Edits to a nanobody against a NucA/NucB deoxyribonuclease domain

The target is a NucA/NucB deoxyribonuclease domain-containing protein from Actinomycetes.

Target sequence, possibly one domain of the protein: MKYPETAQHVEEAQSGISWRGEERREQQQPSDLTIDRDGASENRKQSLHGIPTRGAEKLDRDEYPPAMFEEGGLGASVKYIDRSDNRGAGSSMKGQLTGLDNGEHVTVVTG

Starting nanobody, numbered sequentially along the chain: DVQLQASGGGSVQAGGSLRLSCVASQNINSLYAIGWYRQVPGSQRERVALIGSALIYNAGSVEGRFTISRDNAKNSIYLQMNNLKPEDSAVYYCRAYTSSNYWGQGTQVTVSS

Structure prediction before any mutation:
Amino acid sequence: MKYPETAQHVEEAQSGISWRGEERREQQQPSDLTIDRDGASENRKQSLHGIPTRGAEKLDRDEYPPAMFEEGGLGASVKYIDRSDNRGAGSSMKGQLTGLDNGEHVTVVTG
Amino acid sequence: DVQLQASGGGSVQAGGSLRLSCVASQNINSLYAIGWYRQVPGSQRERVALIGSALIYNAGSVEGRFTISRDNAKNSIYLQMNNLKPEDSAVYYCRAYTSSNYWGQGTQVTVSS
Repeated sequence: MKYPETAQHVEEAQSGISWRGEERREQQQPSDLTIDRDGASENRKQSLHGIPTRGAEKLDRDEYPPAMFEEGGLGASVKYIDRSDNRGAGSSMKGQLTGLDNGEHVTVVTG
Repeated sequence: DVQLQASGGGSVQAGGSLRLSCVASQNINSLYAIGWYRQVPGSQRERVALIGSALIYNAGSVEGRFTISRDNAKNSIYLQMNNLKPEDSAVYYCRAYTSSNYWGQGTQVTVSS
């Protein structure tokens, strides 16, 4: 598994374990998502609100569902994960979505 | 270059099933995505299903009837096609996404009513 921390976050969120930074919550996130790149900035603002950065510790605030999907934003799971893992997973996701348009549906899988 | 060999096409009555296979010449985990397109004569190729390391895409017209899967040990993907309809008749092509795009030869699927 190339990006184990991202994969664990997705598995947790899809199984009913969500995060607000370090705080664990019982909340299931969907696996079937709709691409909406235009909404990503607002979604990120809503999901990350109140969760401080931890850049000095080389941690990123990973979102599930990701902000580029309609299902992201308010209520999304936000977990601190290793920066290298997060950036690698994000780059991989962009490659996999190449050529898919806003409004198209995908299923996020962990393996 | 990625070489792709598609197989499993054939003729079937409506309501039947077929399973397409595509074997890649290199590790499919190194690809952005790999999947299936189909083409009816006189039309453009249409995207049917794709699989990446973290994503699955299915066209709305086949959702619930077709399932894409992979077997990393065999460098292969499969398209399980259930409840086939005459409108699913087409040449099916395997496509791999890298920094370039690679296509396999087609395999004919014919669904009779």

All structures, and all verdicts on whether an edit helps binding, are computed rather than measured.

Round 1 applies G52K+L55K to CDR2 of the starting design, the first template. The binder's Gly52 grazes target Gln96, while its Leu55 lies against target Met93, Gln96, Leu97, Val106 and Val108. The variant is predicted to underperform the template by far, and no reliable pose emerges. A charge in that largely hydrophobic patch is probably costly, though Lys52 may share the blame.

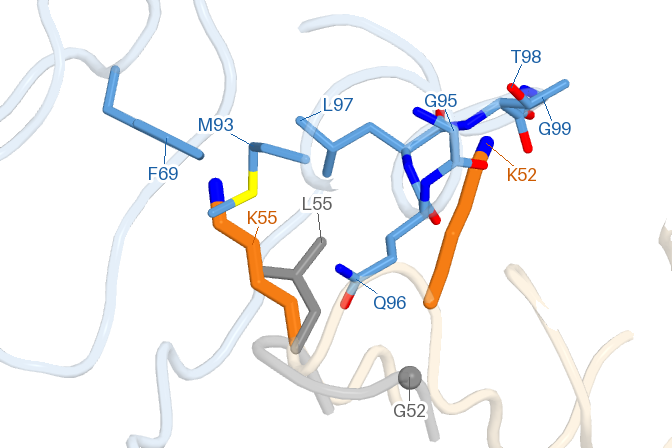
L55K and G52K laid onto the template's pose near target Met93, Gln96 and Leu97, with old side chains gray, new ones orange and target residues blue. The close-ups each come from a single predicted structure, whose polar contacts are dashed; the text follows the consensus of the predictions, so the two can differ.

Round 2 tries L50I+G52S+S53L. The binder's Leu50 has no steady contact, but neighbouring its Gly52, Ser53 hydrogen-bonds to target Gln96 through both backbone and side chain. Against the template, this variant loses heavily on predicted affinity. Its placement is uncertain. Leucine cannot replace the serine hydroxyl, which is one possible cause among three edits.

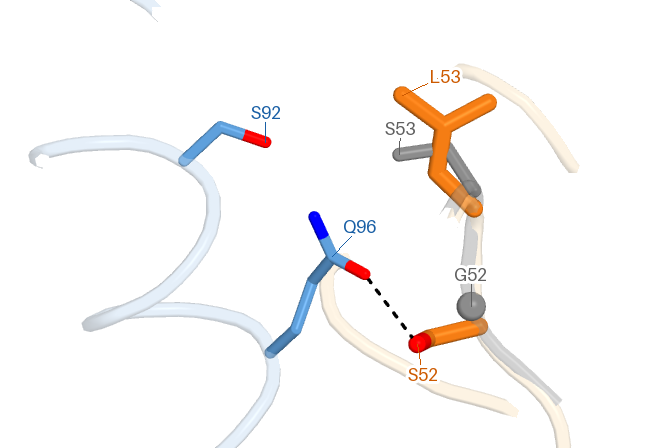
S53L and G52S beside target Ser92 and Gln96.

Round 3 combines Y32W+L50F+L55N, altering the binder's CDR1 tyrosine, which rests on target Gly95, and both leucines. With these edits, the modelled complex seems much more loosely bound and has no dependable geometry. Polar asparagine may suit the hydrophobic patch poorly, or the larger rings may crowd their surroundings.

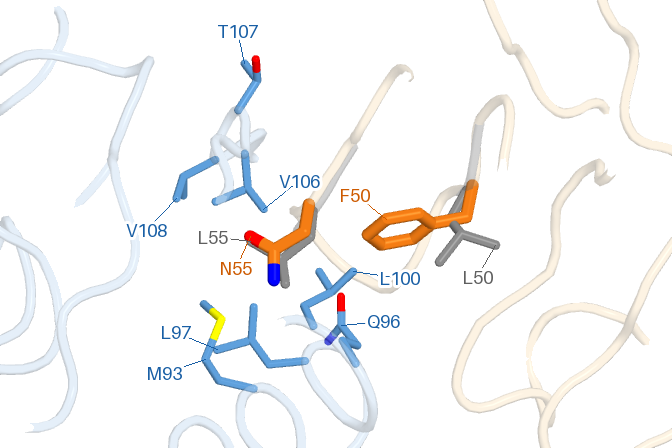
L55N and L50F laid onto the template's pose near target Met93, Leu97, Leu100 and Val106.

Round 4 tests L55N+Y57K. The binder's Tyr57 leans on target Leu100 and Glu104 and hydrogen-bonds to the latter. The variant is expected to fall far short of the template, and its pose is unresolved. Removing two nonpolar surfaces together plausibly leaves too little to seat CDR2.

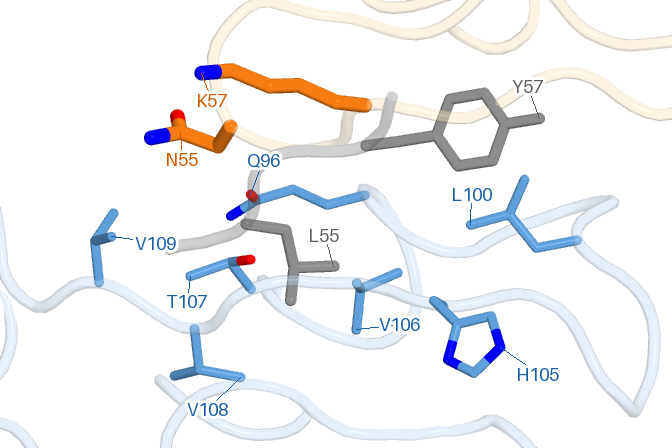
L55N and Y57K near target Gln96, Leu100, Val106 and Val108.

Round 5 makes G52A+A54G+Y57V. Between the glycine and tyrosine, the binder's Ala54 uses its backbone to hydrogen-bond to target Gln96 and the backbone of Val109. Predicted affinity drops far below the template's, again without a trustworthy pose. Moving a glycine could reshape the loop, and valine lacks tyrosine's reach and hydroxyl, but these effects cannot be separated.

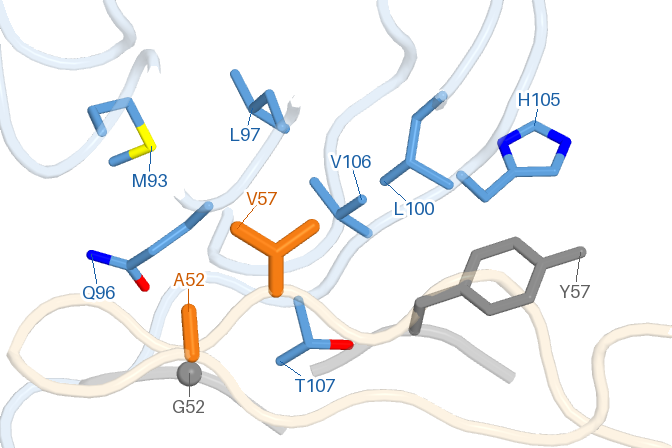
Y57V and G52A laid onto the template's pose near target Gln96, Leu100 and Val106.

Round 6 makes the single edit L55I, at the binder leucine that faces the patch around target Met93 and Leu97. The modelled complex seems more tightly bound, and the variant becomes the template. Ile55 keeps contact with target Met93, Gln96 and Leu97, and its backbone bond to Gln96, but no longer steadily reaches Val106 or Val108. In CDR3, the binder's Tyr97 now meets target Thr98. The contacts do not clearly explain the gain; a beta-branched side chain may steady the backbone while keeping the site hydrophobic.

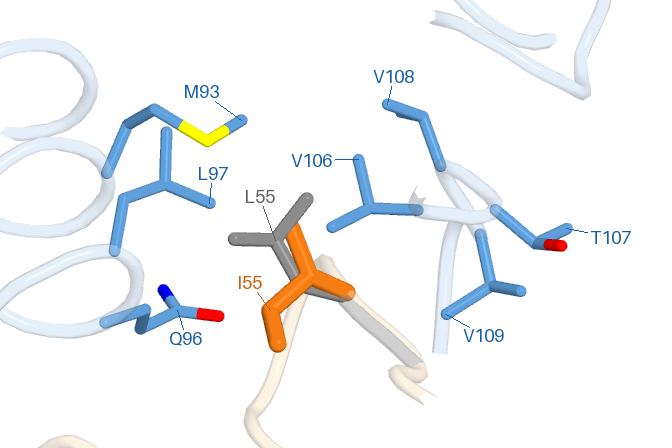
L55I among target Met93, Gln96, Leu97, Val106 and Val108.

Round 7 tests Y32D, replacing the binder ring that rests on target Gly95. The variant is predicted to underperform the template. Asp32 still touches Gly95, but the binder's Tyr97 loses target Thr98. In this setting, the smaller, charged residue may bury less surface with nothing to compensate.

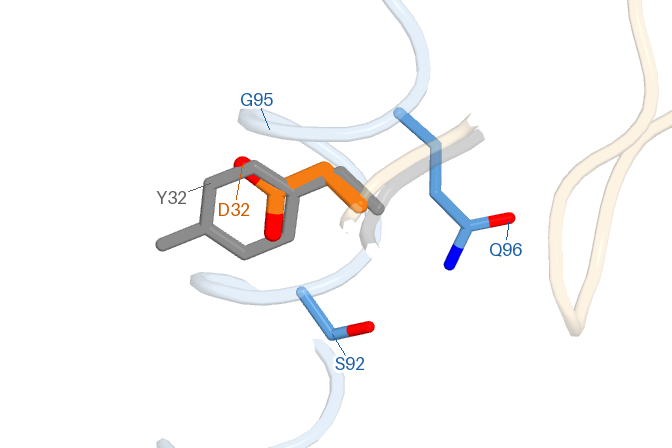
Y32D beside target Ser92, Gly95 and Gln96.

Round 8 pairs A54S+Y97I. The binder's Ala54 offers only backbone hydrogen bonds, and its Tyr97 touches target Thr98. This variant wins on predicted affinity and replaces the template. Ser54 keeps both backbone bonds and adds one from its hydroxyl to target Gln96, while the binder's Ile97 retains Thr98. The added bond is an attractive explanation, but neither edit is tested alone.

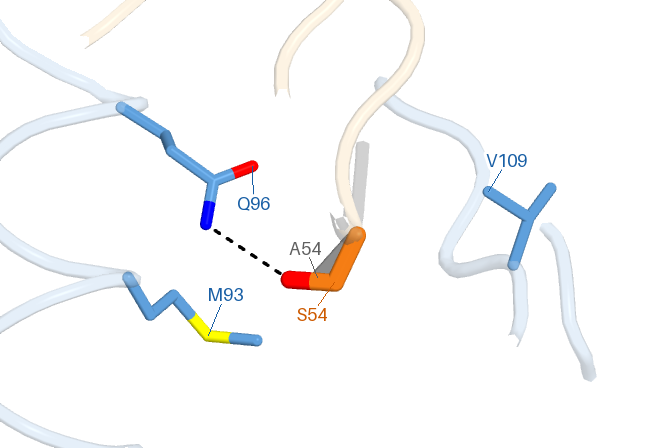
A54S beside target Met93, Gln96 and Val109.

Round 9 applies G52D+S53R+I55L to three binder residues that all touch target Gln96; Ile55 in this template also reaches target Val106. The complex is expected to be much more loosely bound, and no convincing pose is found. Leucine was tolerated in the starting design, so suspicion falls mainly on the larger, charged residues at 52 and 53.

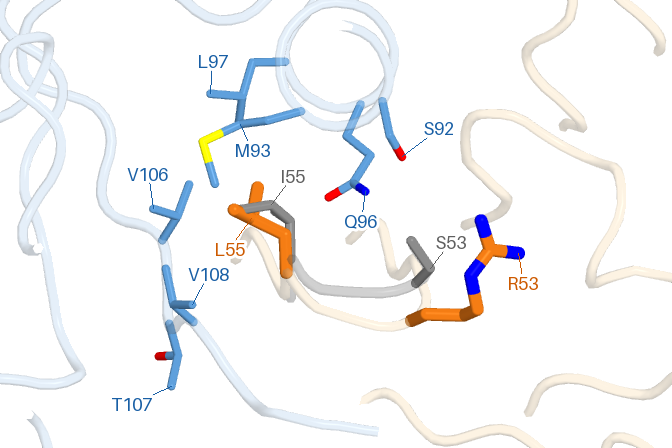
I55L and S53R near target Met93, Gln96, Leu97 and Val106.

Round 10 edits CDR1 with N29E+Y32D+A33Q. The binder's Asn29 has no steady partner, Tyr32 covers target Gly95, and Ala33 only brushes target Gln96. The variant is predicted to outperform the template and takes its place. Gln33 hydrogen-bonds to the target backbone at Gln96 and Thr98, Asp32 stays on Gly95, and Glu29 finds no lasting contact. The binder's Leu50 gains target Leu100, while its Ile97 loses Thr98. Since Y32D alone was unfavorable earlier, glutamine's reach is a likely contributor, though it is not isolated.

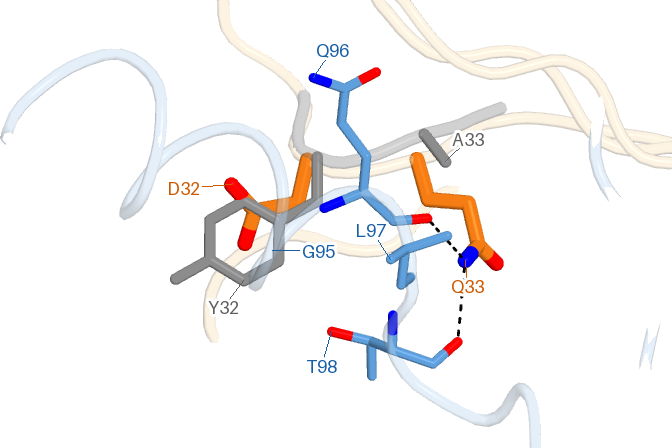
Y32D and A33Q beside target Gly95, Gln96, Leu97 and Thr98.

Round 11 tries S54A+Y57K. The binder's Ser54 hydroxyl bonds to target Gln96, and its Tyr57 now spans target Leu100, Glu104 and Val106. The variant loses badly on predicted affinity. Ala54 keeps only the backbone bonds. Lys57 forms a salt bridge with Glu104, bonds to the backbone of target His105 and touches Val106, but leaves Leu100. The new polar contacts apparently do not repay the loss of the tyrosine and serine side chains.

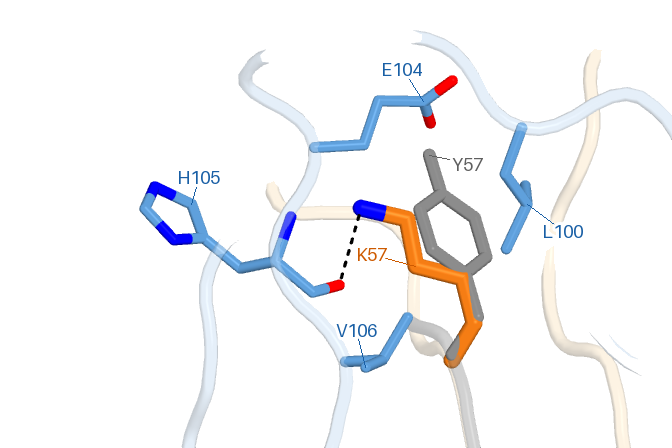
Y57K among target Leu100, Glu104, His105 and Val106.

Round 12 tests S54A+N101F, removing the same hydroxyl and replacing a binder CDR3 asparagine that has no steady contact. The modelled complex seems about as tightly bound, and the template stays. Ala54 lacks the side-chain bond to target Gln96, while the binder's Phe101 and Ile97 both rest on target Thr98. Either that bond is worth little or the new packing offsets its loss.

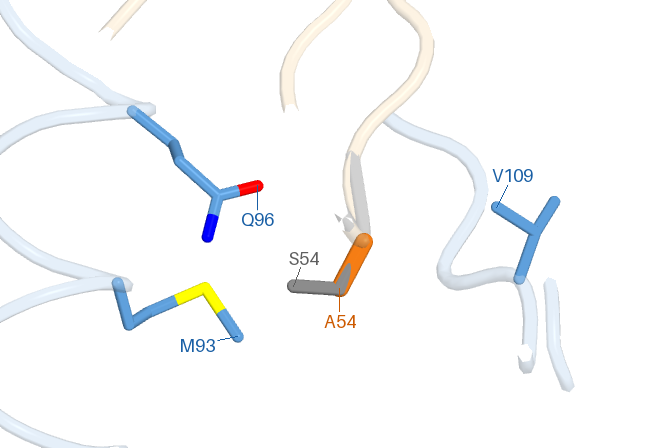
S54A near target Met93, Gln96 and Val109.

Round 13 combines D32G+Q33N+Y57F, at the binder residues holding target Gly95, the backbone at Gln96 and Thr98, and the side chain of Glu104. The variant is predicted to trail the template by a wide margin. Gly32 has no steady contact, and the shorter Asn33 touches and bonds to Gln96 but misses Thr98. Phe57 preserves the ring's packing without the hydrogen bond to Glu104. These losses probably add up.

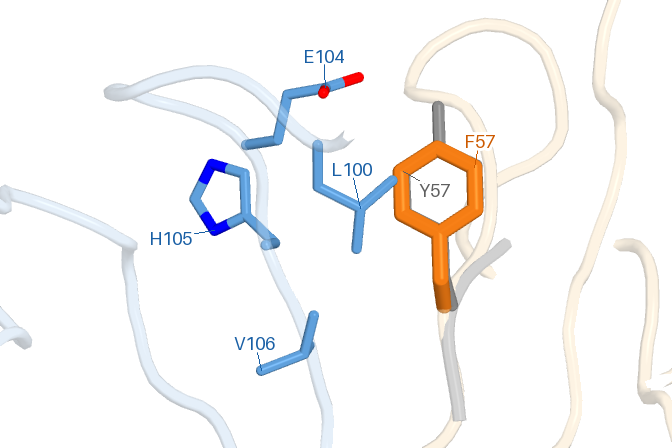
Y57F among target Leu100, Glu104, His105 and Val106.

Round 14 applies Q33S+S54A+Y57S, shrinking three binder side chains that hydrogen-bond around target Gln96, Thr98 and Glu104. The variant loses to the template on predicted affinity. Ser33 hardly reaches Gln96, Ala54 retains just its backbone bonds, and Ser57 trades the tyrosine's contacts for a bond to the backbone of target His105. Lost reach may explain the decline, but the contacts do not show why it is milder than in round 13.

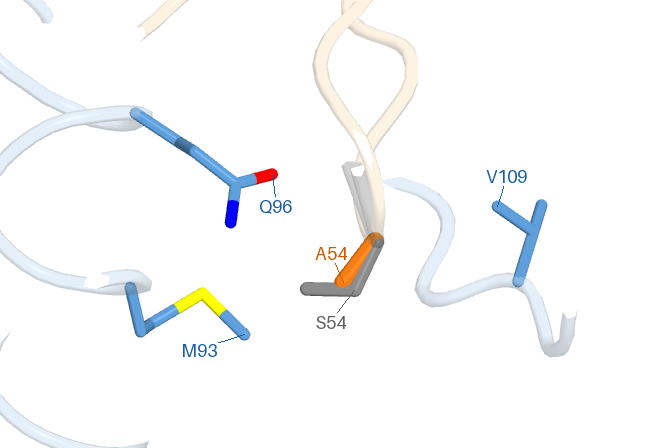
S54A shown with target Met93, Gln96 and Val109.

Round 15 pairs Y57K+N101F, changing the binder tyrosine on target Leu100, Glu104 and Val106, and the unengaged asparagine. The modelled complex seems more loosely bound. Lys57 touches all three, with a salt bridge to Glu104 and a bond to the backbone of target His105. The binder's Phe101 skims target Thr98, and its Ile97 regains that contact. Because N101F also appears in the tie of round 12, lysine is the likelier liability; a flexible chain may fill this site less well than a ring.

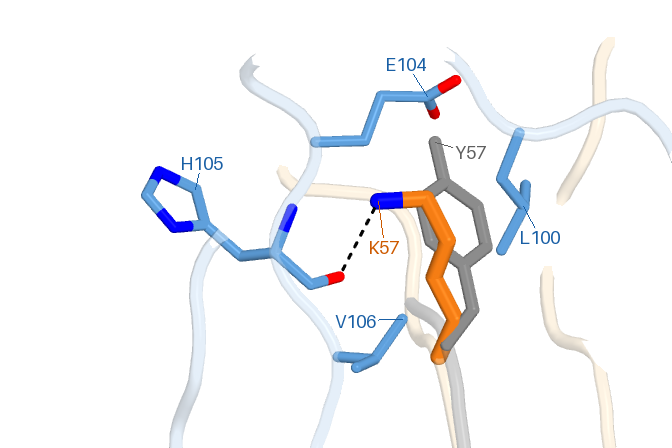
Y57K beside target Leu100, Glu104, His105 and Val106.

Round 16 tries D32N+S53L+I55H, at the binder's contacts with target Gly95, Gln96 and the hydrophobic patch. The variant is predicted to bind far less well than the template and cannot be placed reliably. Losing the Ser53 hydroxyl and putting a polar ring at 55 both echo earlier setbacks, without singling out a cause.

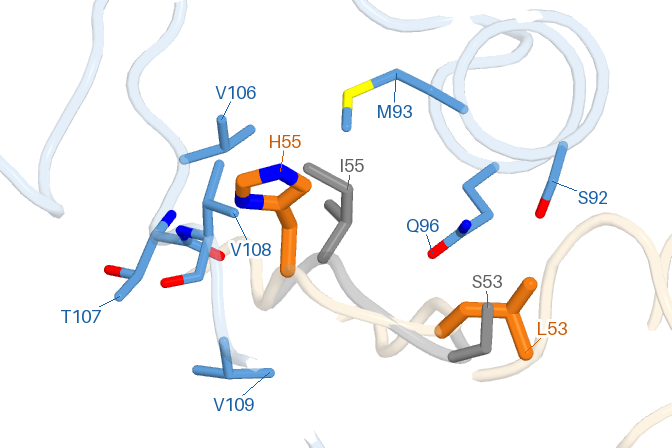
I55H and S53L laid onto the template's pose near target Ser92, Met93, Gln96 and Val106.

The best design is the template from round 10, carrying N29E+Y32D+A33Q+A54S+L55I+Y97I. It is predicted to bind far better than the start, with a confidently modelled interface.

Its sequence: DVQLQASGGGSVQAGGSLRLSCVASQNIESLDQIGWYRQVPGSQRERVALIGSSIIYNAGSVEGRFTISRDNAKNSIYLQMNNLKPEDSAVYYCRAITSSNYWGQGTQVTVSS

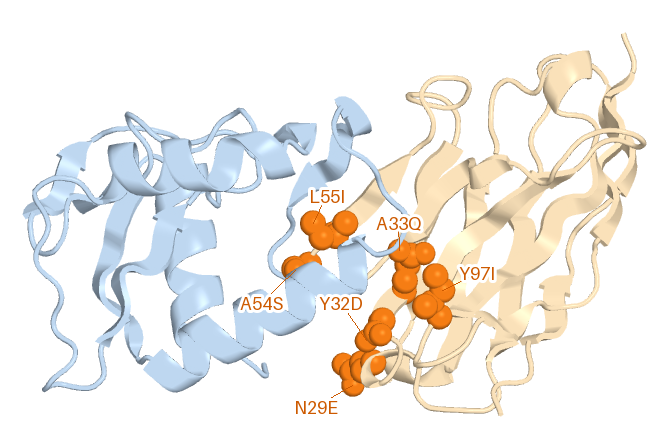
The whole final complex, with the target pale blue, the binder pale orange and side chains that differ from the start as orange spheres.

The predictions favor a binder whose CDR2 joins hydrophobic packing to hydrogen bonds around the target's helical Gln96. Binder position 55 prefers a nonpolar residue against target Met93 and Leu97, and isoleucine there is the only gain traced to one edit. Position 57 favors tyrosine, with its ring on target Leu100 and Val106 and its hydroxyl at Glu104. Serine at 53 and serine or alanine at 54 suit Gln96, while the backbones of 54 and 56 pair with target Val109 and Thr107. At 33, the favored design has a glutamine long enough to reach the target backbone at both Gln96 and Thr98. The binder's Leu50 and framework Arg47 cover target Leu100, and the arginine, never varied, also engages the Gly99 backbone and Glu104.

The predictions argue against polar or charged residues at 55, replacing Gly52, bulk at 53, shortening Gln33, and giving up Tyr57 even for a salt bridge, although all these warnings come from combined edits. Aspartate at 32 is disfavored alone and appears in an improved design only alongside other edits.